# Design review: a nanobody against the flagellar protein FlhE

The target is FlhE, a flagellar protein from Enterobacterales; the sequence may be one domain of it. The binder is a nanobody of 122 residues. The structures and binding effects below are all computed predictions, and none was measured. Numbering runs sequentially along each chain.

Target sequence: MKRRVMAILALLPLMAQANDGAWSASARGPALSNAGVQASSQPLTASEKINGTMTLVYWRYELNGPAPAGLQARLCSSQRCVPLEGASGATRGLTNVSADEPLRFIFGVEGSGQLKRVLRVLNADVMVNYRGAQ

Starting design: QVQLVESGGGLVQAGGSLRLSCAASGRNIKIFAMGWFRQAPGKERDIVAAIFISLSFIYYADSVKGRFTISRDNAKNTVYLQMNSLKPEDTAVYYCNAIVRRKGKKVAYVSWGQGTQVTVSS

Folding the sequences together gives this model.
Amino acid sequence: MKRRVMAILALLPLMAQANDGAWSASARGPALSNAGVQASSQPLTASEKINGTMTLVYWRYELNGPAPAGLQARLCSSQRCVPLEGASGATRGLTNVSADEPLRFIFGVEGSGQLKRVLRVLNADVMVNYRGAQ
Amino acid sequence: QVQLVESGGGLVQAGGSLRLSCAASGRNIKIFAMGWFRQAPGKERDIVAAIFISLSFIYYADSVKGRFTISRDNAKNTVYLQMNSLKPEDTAVYYCNAIVRRKGKKVAYVSWGQGTQVTVSS
């Protein structure tokens, strides 16, 4: 009867893992009328204090139309920014940032002068994975 | 707590296909995201694909775009990973995960399955 032995062995590795968690937040993004300036989303924050560090962060944002040429998007903590390619993705570039540190999206368009169309960031989202403190 | 049960792994020739399943069960929980990670020998566990249920958003790693498709059966809390055009470099243990919140709690936790082996022979 080998099922009892296998079931016992399968449980042991899970008990040793760190407390992994996640939080998510959404915000409306900014609007930009001009190239050569930057605009920030509202801060994206955890709903509770969290003791731990970030691991993998999923992100996305939605624009009111096609991305303009020269669009620059970044996801920033207070300590560092990660450049973003496309309108969605995942990054490990915020690894070891404190798990509940607020994040912000920063947008700009290279160049100067008025944009042909106001750039509106309709929605900006993160889901932050973290490892809990042991 | 949530339990995740993977199935569908196995041995397949390069160019072949496999479909992985992950069934989630538990009481007093809300599932926010489900996804697949993989770990090849000597490597760290890497993201493959994820579904963000409330956002209707799907993420794929660049290495699998166009070949793998993640989908969900809402009625059964089950996600699937259809893996087509498999390559030897897809050989790994594939882990299902879920981002889950207990009712009454504001912070979610991450739960992992036991893993299922996928081996792609040349």

The starting design sits mainly against target strands, with the nearby loop residues Ser47 and Glu48 at one edge. From the binder's framework, Phe37 and Ile47 pack on the target's Leu56, and Ile47 also reaches Tyr58. CDR2 supplies a largely apolar row: Ala50 and Phe52 on Tyr58, Phe52 also on Met127, Leu55 on Asp125, Phe57 on Arg60 and Ser88, and Tyr59 on Gly89 and Ala90. The backbone of Leu55 also hydrogen-bonds to Arg60. In CDR3, Ile99 packs on Ala22 and Met127, Lys106 on Ser47 and Glu48, and Val107 on Glu48 and Tyr130. Ala108 and Val110 pair backbone to backbone with the target's Ala22 and Asp20, and Val110 packs on Asp20 and Gly21.

Each trial below was compared with the template, meaning the best design so far.

## CDR3 and CDR2 against the central strands

Trial 1 placed tyrosine in place of Val107, the CDR3 residue packed on the target's Glu48 and Tyr130. Carrying this change, the binder was predicted to bind about as well as the template, which stayed as it was. Tyr107 still packed on Glu48 but no longer on Tyr130. The larger aromatic ring probably brought no net gain because one contact was given up while the other was merely kept.

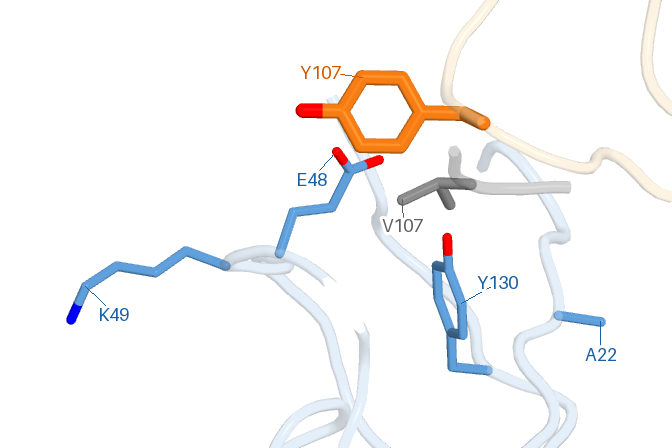
Close-up of tyrosine in place of Val107, near the target's Glu48 and Tyr130, with the old side chain gray, the new one orange and the target's residues blue. These views use one predicted model apiece and draw its polar contacts as dashes; a bond that most other predictions lack is treated as absent in the text.

Trial 2 moved to the middle of CDR2, with arginine in place of Phe52. The phenylalanine packed on the target's Tyr58 and Met127. With arginine introduced, the predicted affinity of the binder for the target fell, and the template was kept. The modelled pose was too uncertain for new contacts to be read. A likely reason is that a charged side chain is a poor substitute for an apolar ring beside Met127.

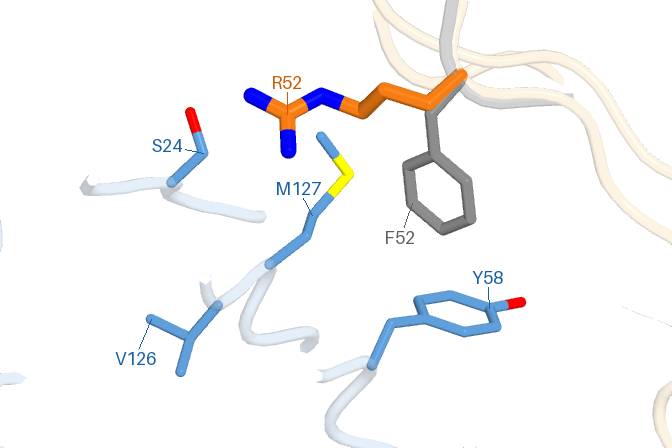
Close-up of arginine in place of Phe52, laid onto the earlier design's pose, with the target's Tyr58 and Met127.

Trial 3 placed isoleucine in place of Val110, near the end of CDR3. The valine packed on the target's Asp20 and Gly21 and paired with Asp20 through the backbone. It was through this one change that the binder was modified, and its predicted affinity rose. Isoleucine 110 therefore joined the template. It packed on Gly21 and Asn129, though the backbone pairing with Asp20 did not appear in this model. The slightly larger apolar side chain may simply cover more of the strand surface.

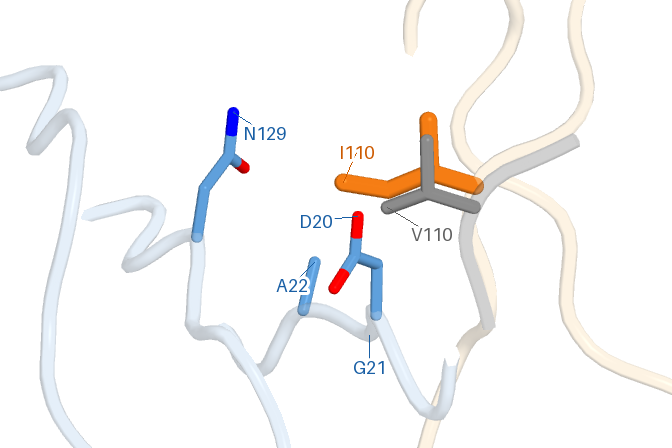
Close-up of isoleucine in place of Val110, with the target's Asp20, Gly21 and Asn129.

## From the Arg60 side to the Glu48 loop

Trial 4 made three changes at once: serine in place of Phe57, glycine in place of Lys106 and histidine in place of Tyr109. Phe57 packed on the target's Arg60 and Ser88, Lys106 on Ser47 and Glu48, while Tyr109 only grazed Asp20 and Gly21. What the three changes did together, by prediction, was weaken binding greatly, so none was carried forward. The model gave no dependable view of the altered contacts. Losing the bulk of Phe57 may have contributed, but the trial cannot divide the blame.

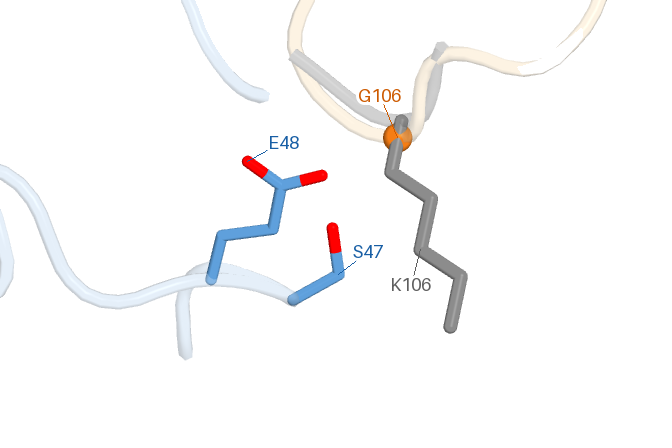
Close-up of glycine in place of Lys106, one of the trial's three changes, with the target's Ser47 and Glu48.

Trial 5 combined tyrosine in place of Phe52, leucine in place of Phe57 and serine in place of Lys106. These template residues covered, in turn, the target's Tyr58 and Met127, its Arg60 and Ser88, and its Ser47 and Glu48. Carrying all three changes, the binder was predicted to bind far worse than the template, which was retained. Again the pose was too unsure to interpret. Leucine is apolar but lacks an aromatic ring, which may matter at position 57; the other two changes remain equally open as causes.

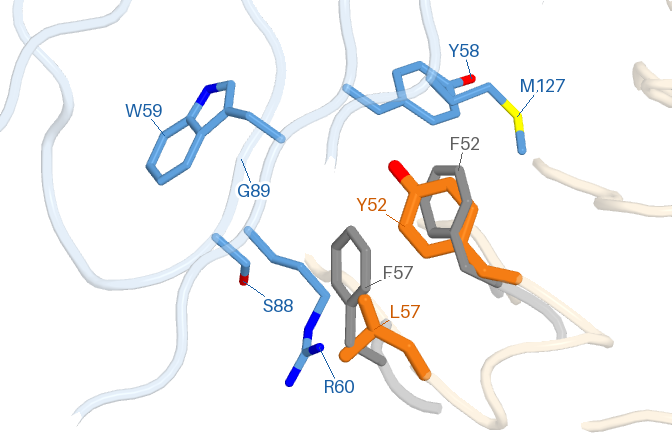
Close-up of leucine in place of Phe57 and tyrosine in place of Phe52, with the target's Tyr58, Arg60, Ser88 and Met127.

Trial 6 returned to position 107, with serine in place of Val107. The valine was still packed on the target's Glu48 and Tyr130. With serine introduced, the predicted affinity rose, and the change entered the template. Ser107 hydrogen-bonded to Glu48 and kept packing against it, while Lys106 lost its own packing on Glu48. A small polar side chain probably suits this acidic residue because it can form that bond; the tyrosine tried earlier also has a hydroxyl, but showed no such bond in its model.

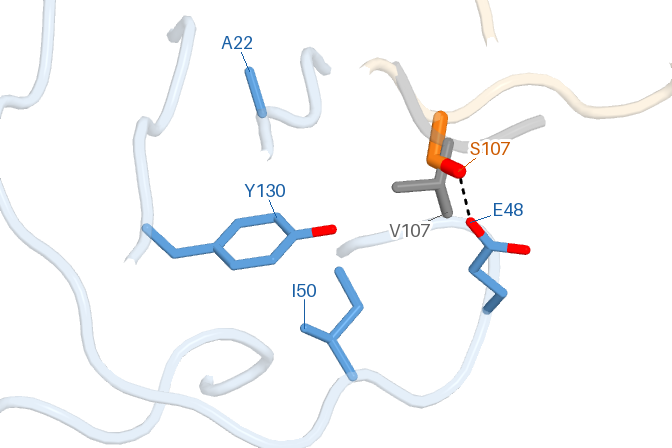
Close-up of serine in place of Val107, with the target's Glu48 and Tyr130.

## Phe57 and the Ser47 edge

Trial 7 tested position 57 alone, with glycine in place of Phe57. In the template, this CDR2 ring packed on the target's Arg60 and Ser88. It was through this single change that the binder was modified, and its affinity was predicted to fall steeply. Phe57 stayed in the template. No trustworthy pose emerged, but the simplest inference is that glycine, with no side chain, cannot replace the surface covered by the ring.

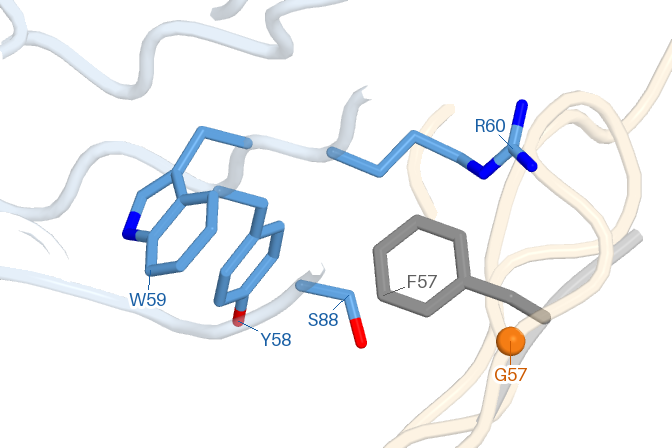
Close-up of glycine in place of Phe57, with the target's Arg60 and Ser88.

Trial 8 placed threonine in place of Lys106, whose side chain now made only slight contact with the target's Ser47. What this change did to predicted binding was leave it about as it was, and the lysine was kept. Thr106 hydrogen-bonded to Ser47 and packed on it, and the binder's Lys105 gained packing on Glu48. Against that, the backbone hydrogen bond from Leu55 to Arg60 disappeared. These gains and losses may roughly cancel.

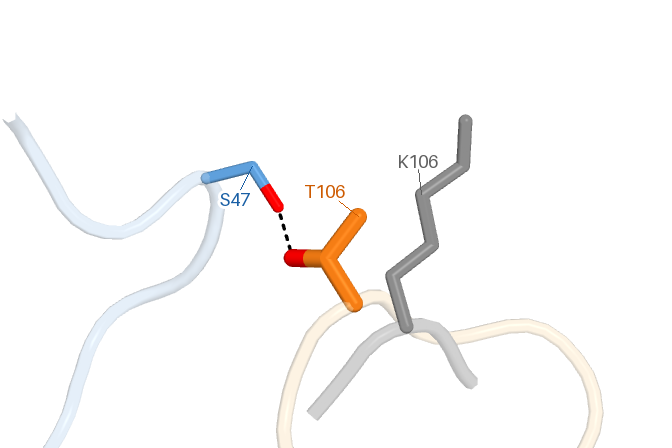
Close-up of threonine in place of Lys106, with the target's Ser47.

Trial 9 joined threonine in place of Ser56, isoleucine in place of Phe57 and lysine in place of Arg102. Ser56 lightly touched the target's Arg60, Phe57 packed on Arg60 and Ser88, and Arg102 brushed Asp20, Gly21 and Tyr130. Carrying these changes, the binder was predicted to bind far worse than the template, and all three were dropped. The contacts could not be read with confidence. Replacing the aromatic ring is a plausible contributor, since lysine preserves the positive charge at 102, but the effects were not separated.

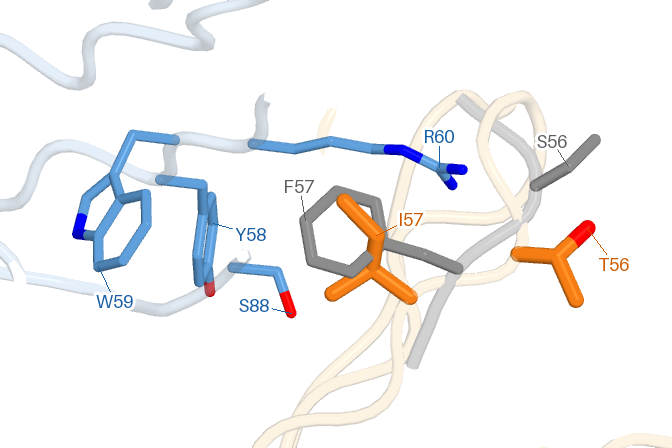
Close-up of isoleucine in place of Phe57 and threonine in place of Ser56, with the target's Arg60 and Ser88.

## The CDR3 rim and the tip of CDR2

Trial 10 placed asparagine in place of Tyr109, a CDR3 residue in slight contact with the target's Asp20 and Gly21. With asparagine introduced, predicted affinity held about steady, so the template did not change. Asn109 made the same light contacts. Elsewhere, Arg45 and Lys106 gained backbone hydrogen bonds to Arg92 and Glu48, and Ile110 packed on Ala22, while packing by Leu55 on Asp125, Ser107 on Glu48 and Ala108 on Ala22 was lost. A side chain that touches so little probably has little to lose.

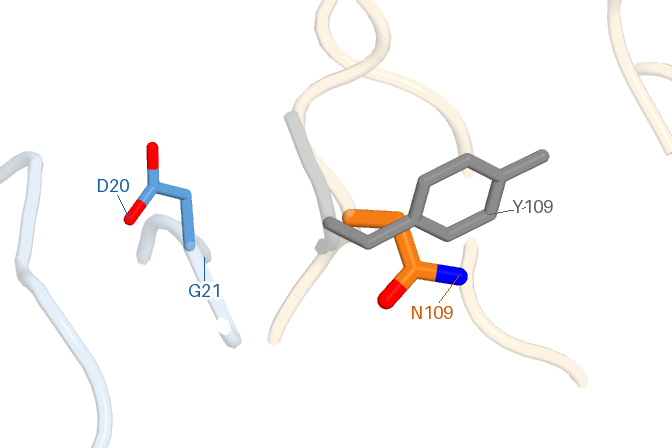
Close-up of asparagine in place of Tyr109, with the target's Asp20 and Gly21.

Trial 11 placed asparagine in place of Lys105, which made only a glancing contact with the target's Glu48. It was through this change that the binder was modified, and its predicted affinity fell. The lysine remained. Asn105 held no lasting contact with the target, and packing by Ser107 on Glu48 and Ile110 on Asp20 also went. Removing a positive charge near an acidic residue may explain the loss.

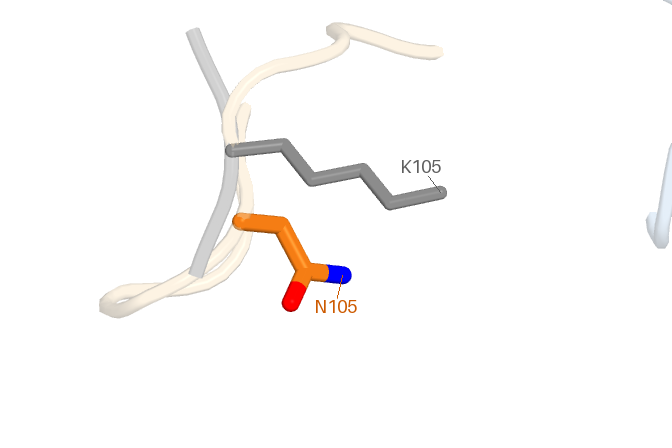
Close-up of asparagine in place of Lys105, with the old binder laid onto the new pose and no target residue close enough to be drawn.

Trial 12 placed aspartate in place of Phe57, the ring still packed on the target's Arg60 and Ser88. What this change did, by prediction, was weaken binding greatly, and the template kept its phenylalanine. The new contacts were not resolved reliably. Opposite charge beside Arg60 might have seemed favorable, yet it evidently did not make up for the missing aromatic surface in the prediction.

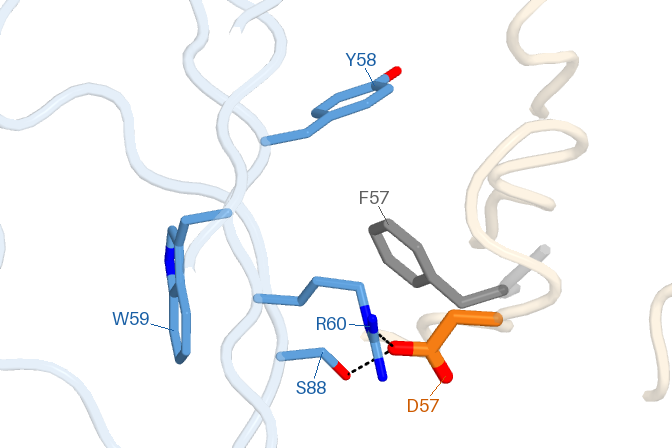
Close-up of aspartate in place of Phe57, with the target's Arg60 and Ser88.

## The core of CDR2 and its neighbors

Trial 13 combined tyrosine in place of Phe32, valine in place of Phe52 and glycine in place of Ser56. Phe32, in CDR1, skimmed the target's Met127; Phe52 packed on Tyr58 and Met127; Ser56 lightly touched Arg60. Carrying all three, the binder was predicted to bind far better than the template, and all three were carried forward. Val52 kept only Tyr58, Tyr32 still skimmed Met127, and Gly56 had no stable contact. Leu55, however, gained packing on Tyr58 and Met127, and Phe57 on Trp59, while Ser107 lost packing on Glu48. The smaller valine may leave room for Leu55, but the gain belongs to the set, not to any one change.

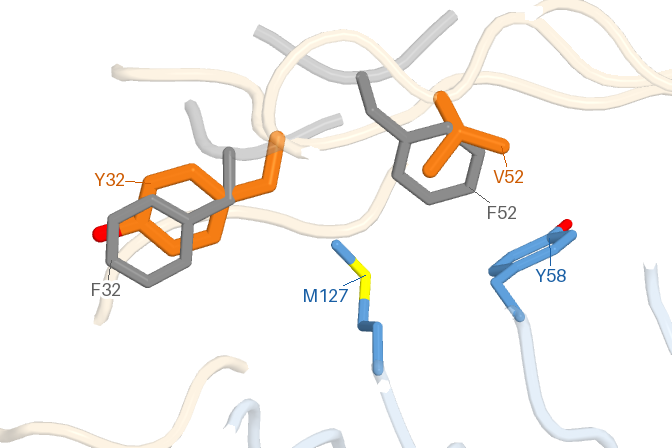
Close-up of valine in place of Phe52 and tyrosine in place of Phe32, with the target's Tyr58 and Met127.

Trial 14 placed aspartate in place of Leu55. The leucine packed on the target's Tyr58, Arg60, Asp125 and Met127, and its backbone hydrogen-bonded to Arg60. With aspartate introduced, the predicted affinity fell sharply, and the leucine was kept. Asp55 did form a salt bridge with Arg60, but Val52 lost Tyr58, and Phe57 lost Trp59 and Arg60. One charge pair probably could not repay so much lost apolar packing, especially with the target's own acidic Asp125 nearby.

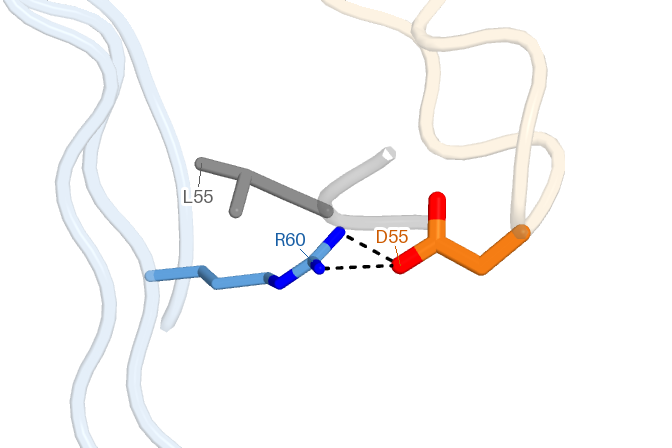
Close-up of aspartate in place of Leu55, with the old binder laid onto the new pose and the target's Arg60 drawn.

Trial 15 brought together tryptophan in place of Ala33, glutamine in place of Phe57 and tyrosine in place of Ser107. Ala33 barely met the target's Met127; Phe57 packed on Trp59, Arg60, Ser88 and Gly89; Ser107 hydrogen-bonded to Glu48. It was through these three changes that the binder was modified, and its affinity was predicted to fall by a large margin. None was adopted. The pose was too doubtful to show what replaced the old contacts. Glutamine's lack of an aromatic ring may have hurt, though the other changes could have too.

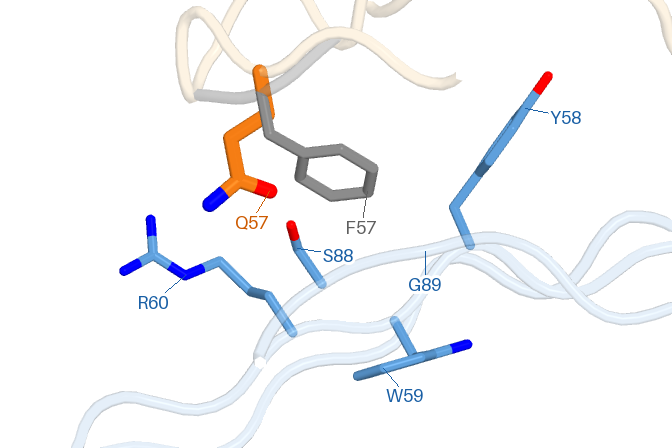
Close-up of glutamine in place of Phe57, laid onto the earlier design's pose, with the target's Trp59, Arg60, Ser88 and Gly89.

## CDR3 beside Ser47 and Ala22

Trial 16 placed glutamine in place of Lys106, which packed on the target's Ser47 and hydrogen-bonded to Glu48 through its backbone. What this change did to predicted binding was leave it much the same, and the lysine stayed. Gln106 kept no steady contact of its own, while Tyr32 gained packing on Met127. That gain may offset the loss at this edge.

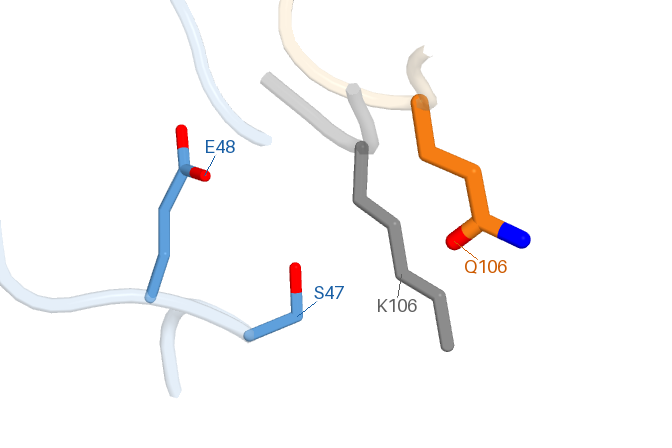
Close-up of glutamine in place of Lys106, with the target's Ser47 and Glu48.

Trial 17 placed threonine in place of Ile99, a CDR3 residue packed on the target's Ala22, Tyr58 and Met127. Carrying threonine, the binder was predicted to bind about like the template, which again did not change. Thr99 kept packing only on Met127, while Leu55 gained Val126. The shift in Leu55 may compensate for the smaller, more polar side chain.

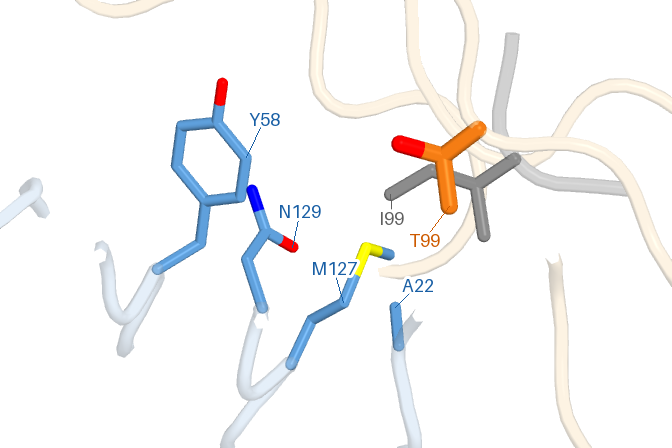
Close-up of threonine in place of Ile99, with the target's Ala22, Tyr58 and Met127.

## The final design

The best design was the template that emerged from trial 13. It carries Tyr32, Val52, Gly56, Ser107 and Ile110, and is predicted to bind far better than the starting design.

Final design: QVQLVESGGGLVQAGGSLRLSCAASGRNIKIYAMGWFRQAPGKERDIVAAIVISLGFIYYADSVKGRFTISRDNAKNTVYLQMNSLKPEDTAVYYCNAIVRRKGKKSAYISWGQGTQVTVSS

Its modelled interface is confident. Ile110 shows the backbone pairing with Asp20 as well as packing on Asp20, Gly21 and Asn129. Framework residues Glu44 and Asp46 form salt bridges with the target's Arg92, and Trp112 hydrogen-bonds to Gln17 and Asp20; no trial isolated the value of these contacts.

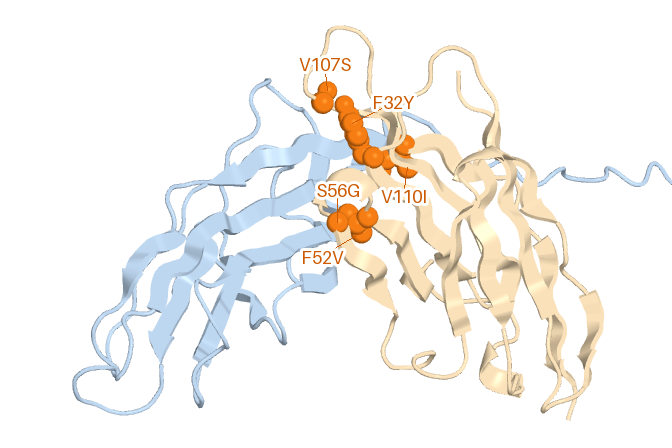
The whole final complex, with the target pale blue, the binder pale orange and the side chains that differ from the start shown as orange spheres.

## What this target wants from a binder

The predictions favor an apolar CDR2 laid across Tyr58, Arg60 and Met127. Position 57 carries the clearest demand: keep phenylalanine. Glycine and aspartate each cost a great deal alone, and serine, leucine, isoleucine and glutamine all appeared in sets that did badly. Position 55 favors leucine; aspartate was costly even with a salt bridge to Arg60. At position 52, arginine is best avoided. Valine belongs to the most successful set, but its own share, like that of Tyr32 and Gly56, is unknown.

In CDR3, the predictions favor a small hydrogen-bonding serine at 107, facing Glu48, and isoleucine at 110, against the strand containing Gly21 and Asn129. Lysine at 105 is worth keeping near Glu48. Position 106 looks tolerant, since threonine and glutamine each changed little alone, as did asparagine at 109 and threonine at 99. Those positions offer room to adjust other properties, while the Phe57 and Leu55 contacts are the ones to protect.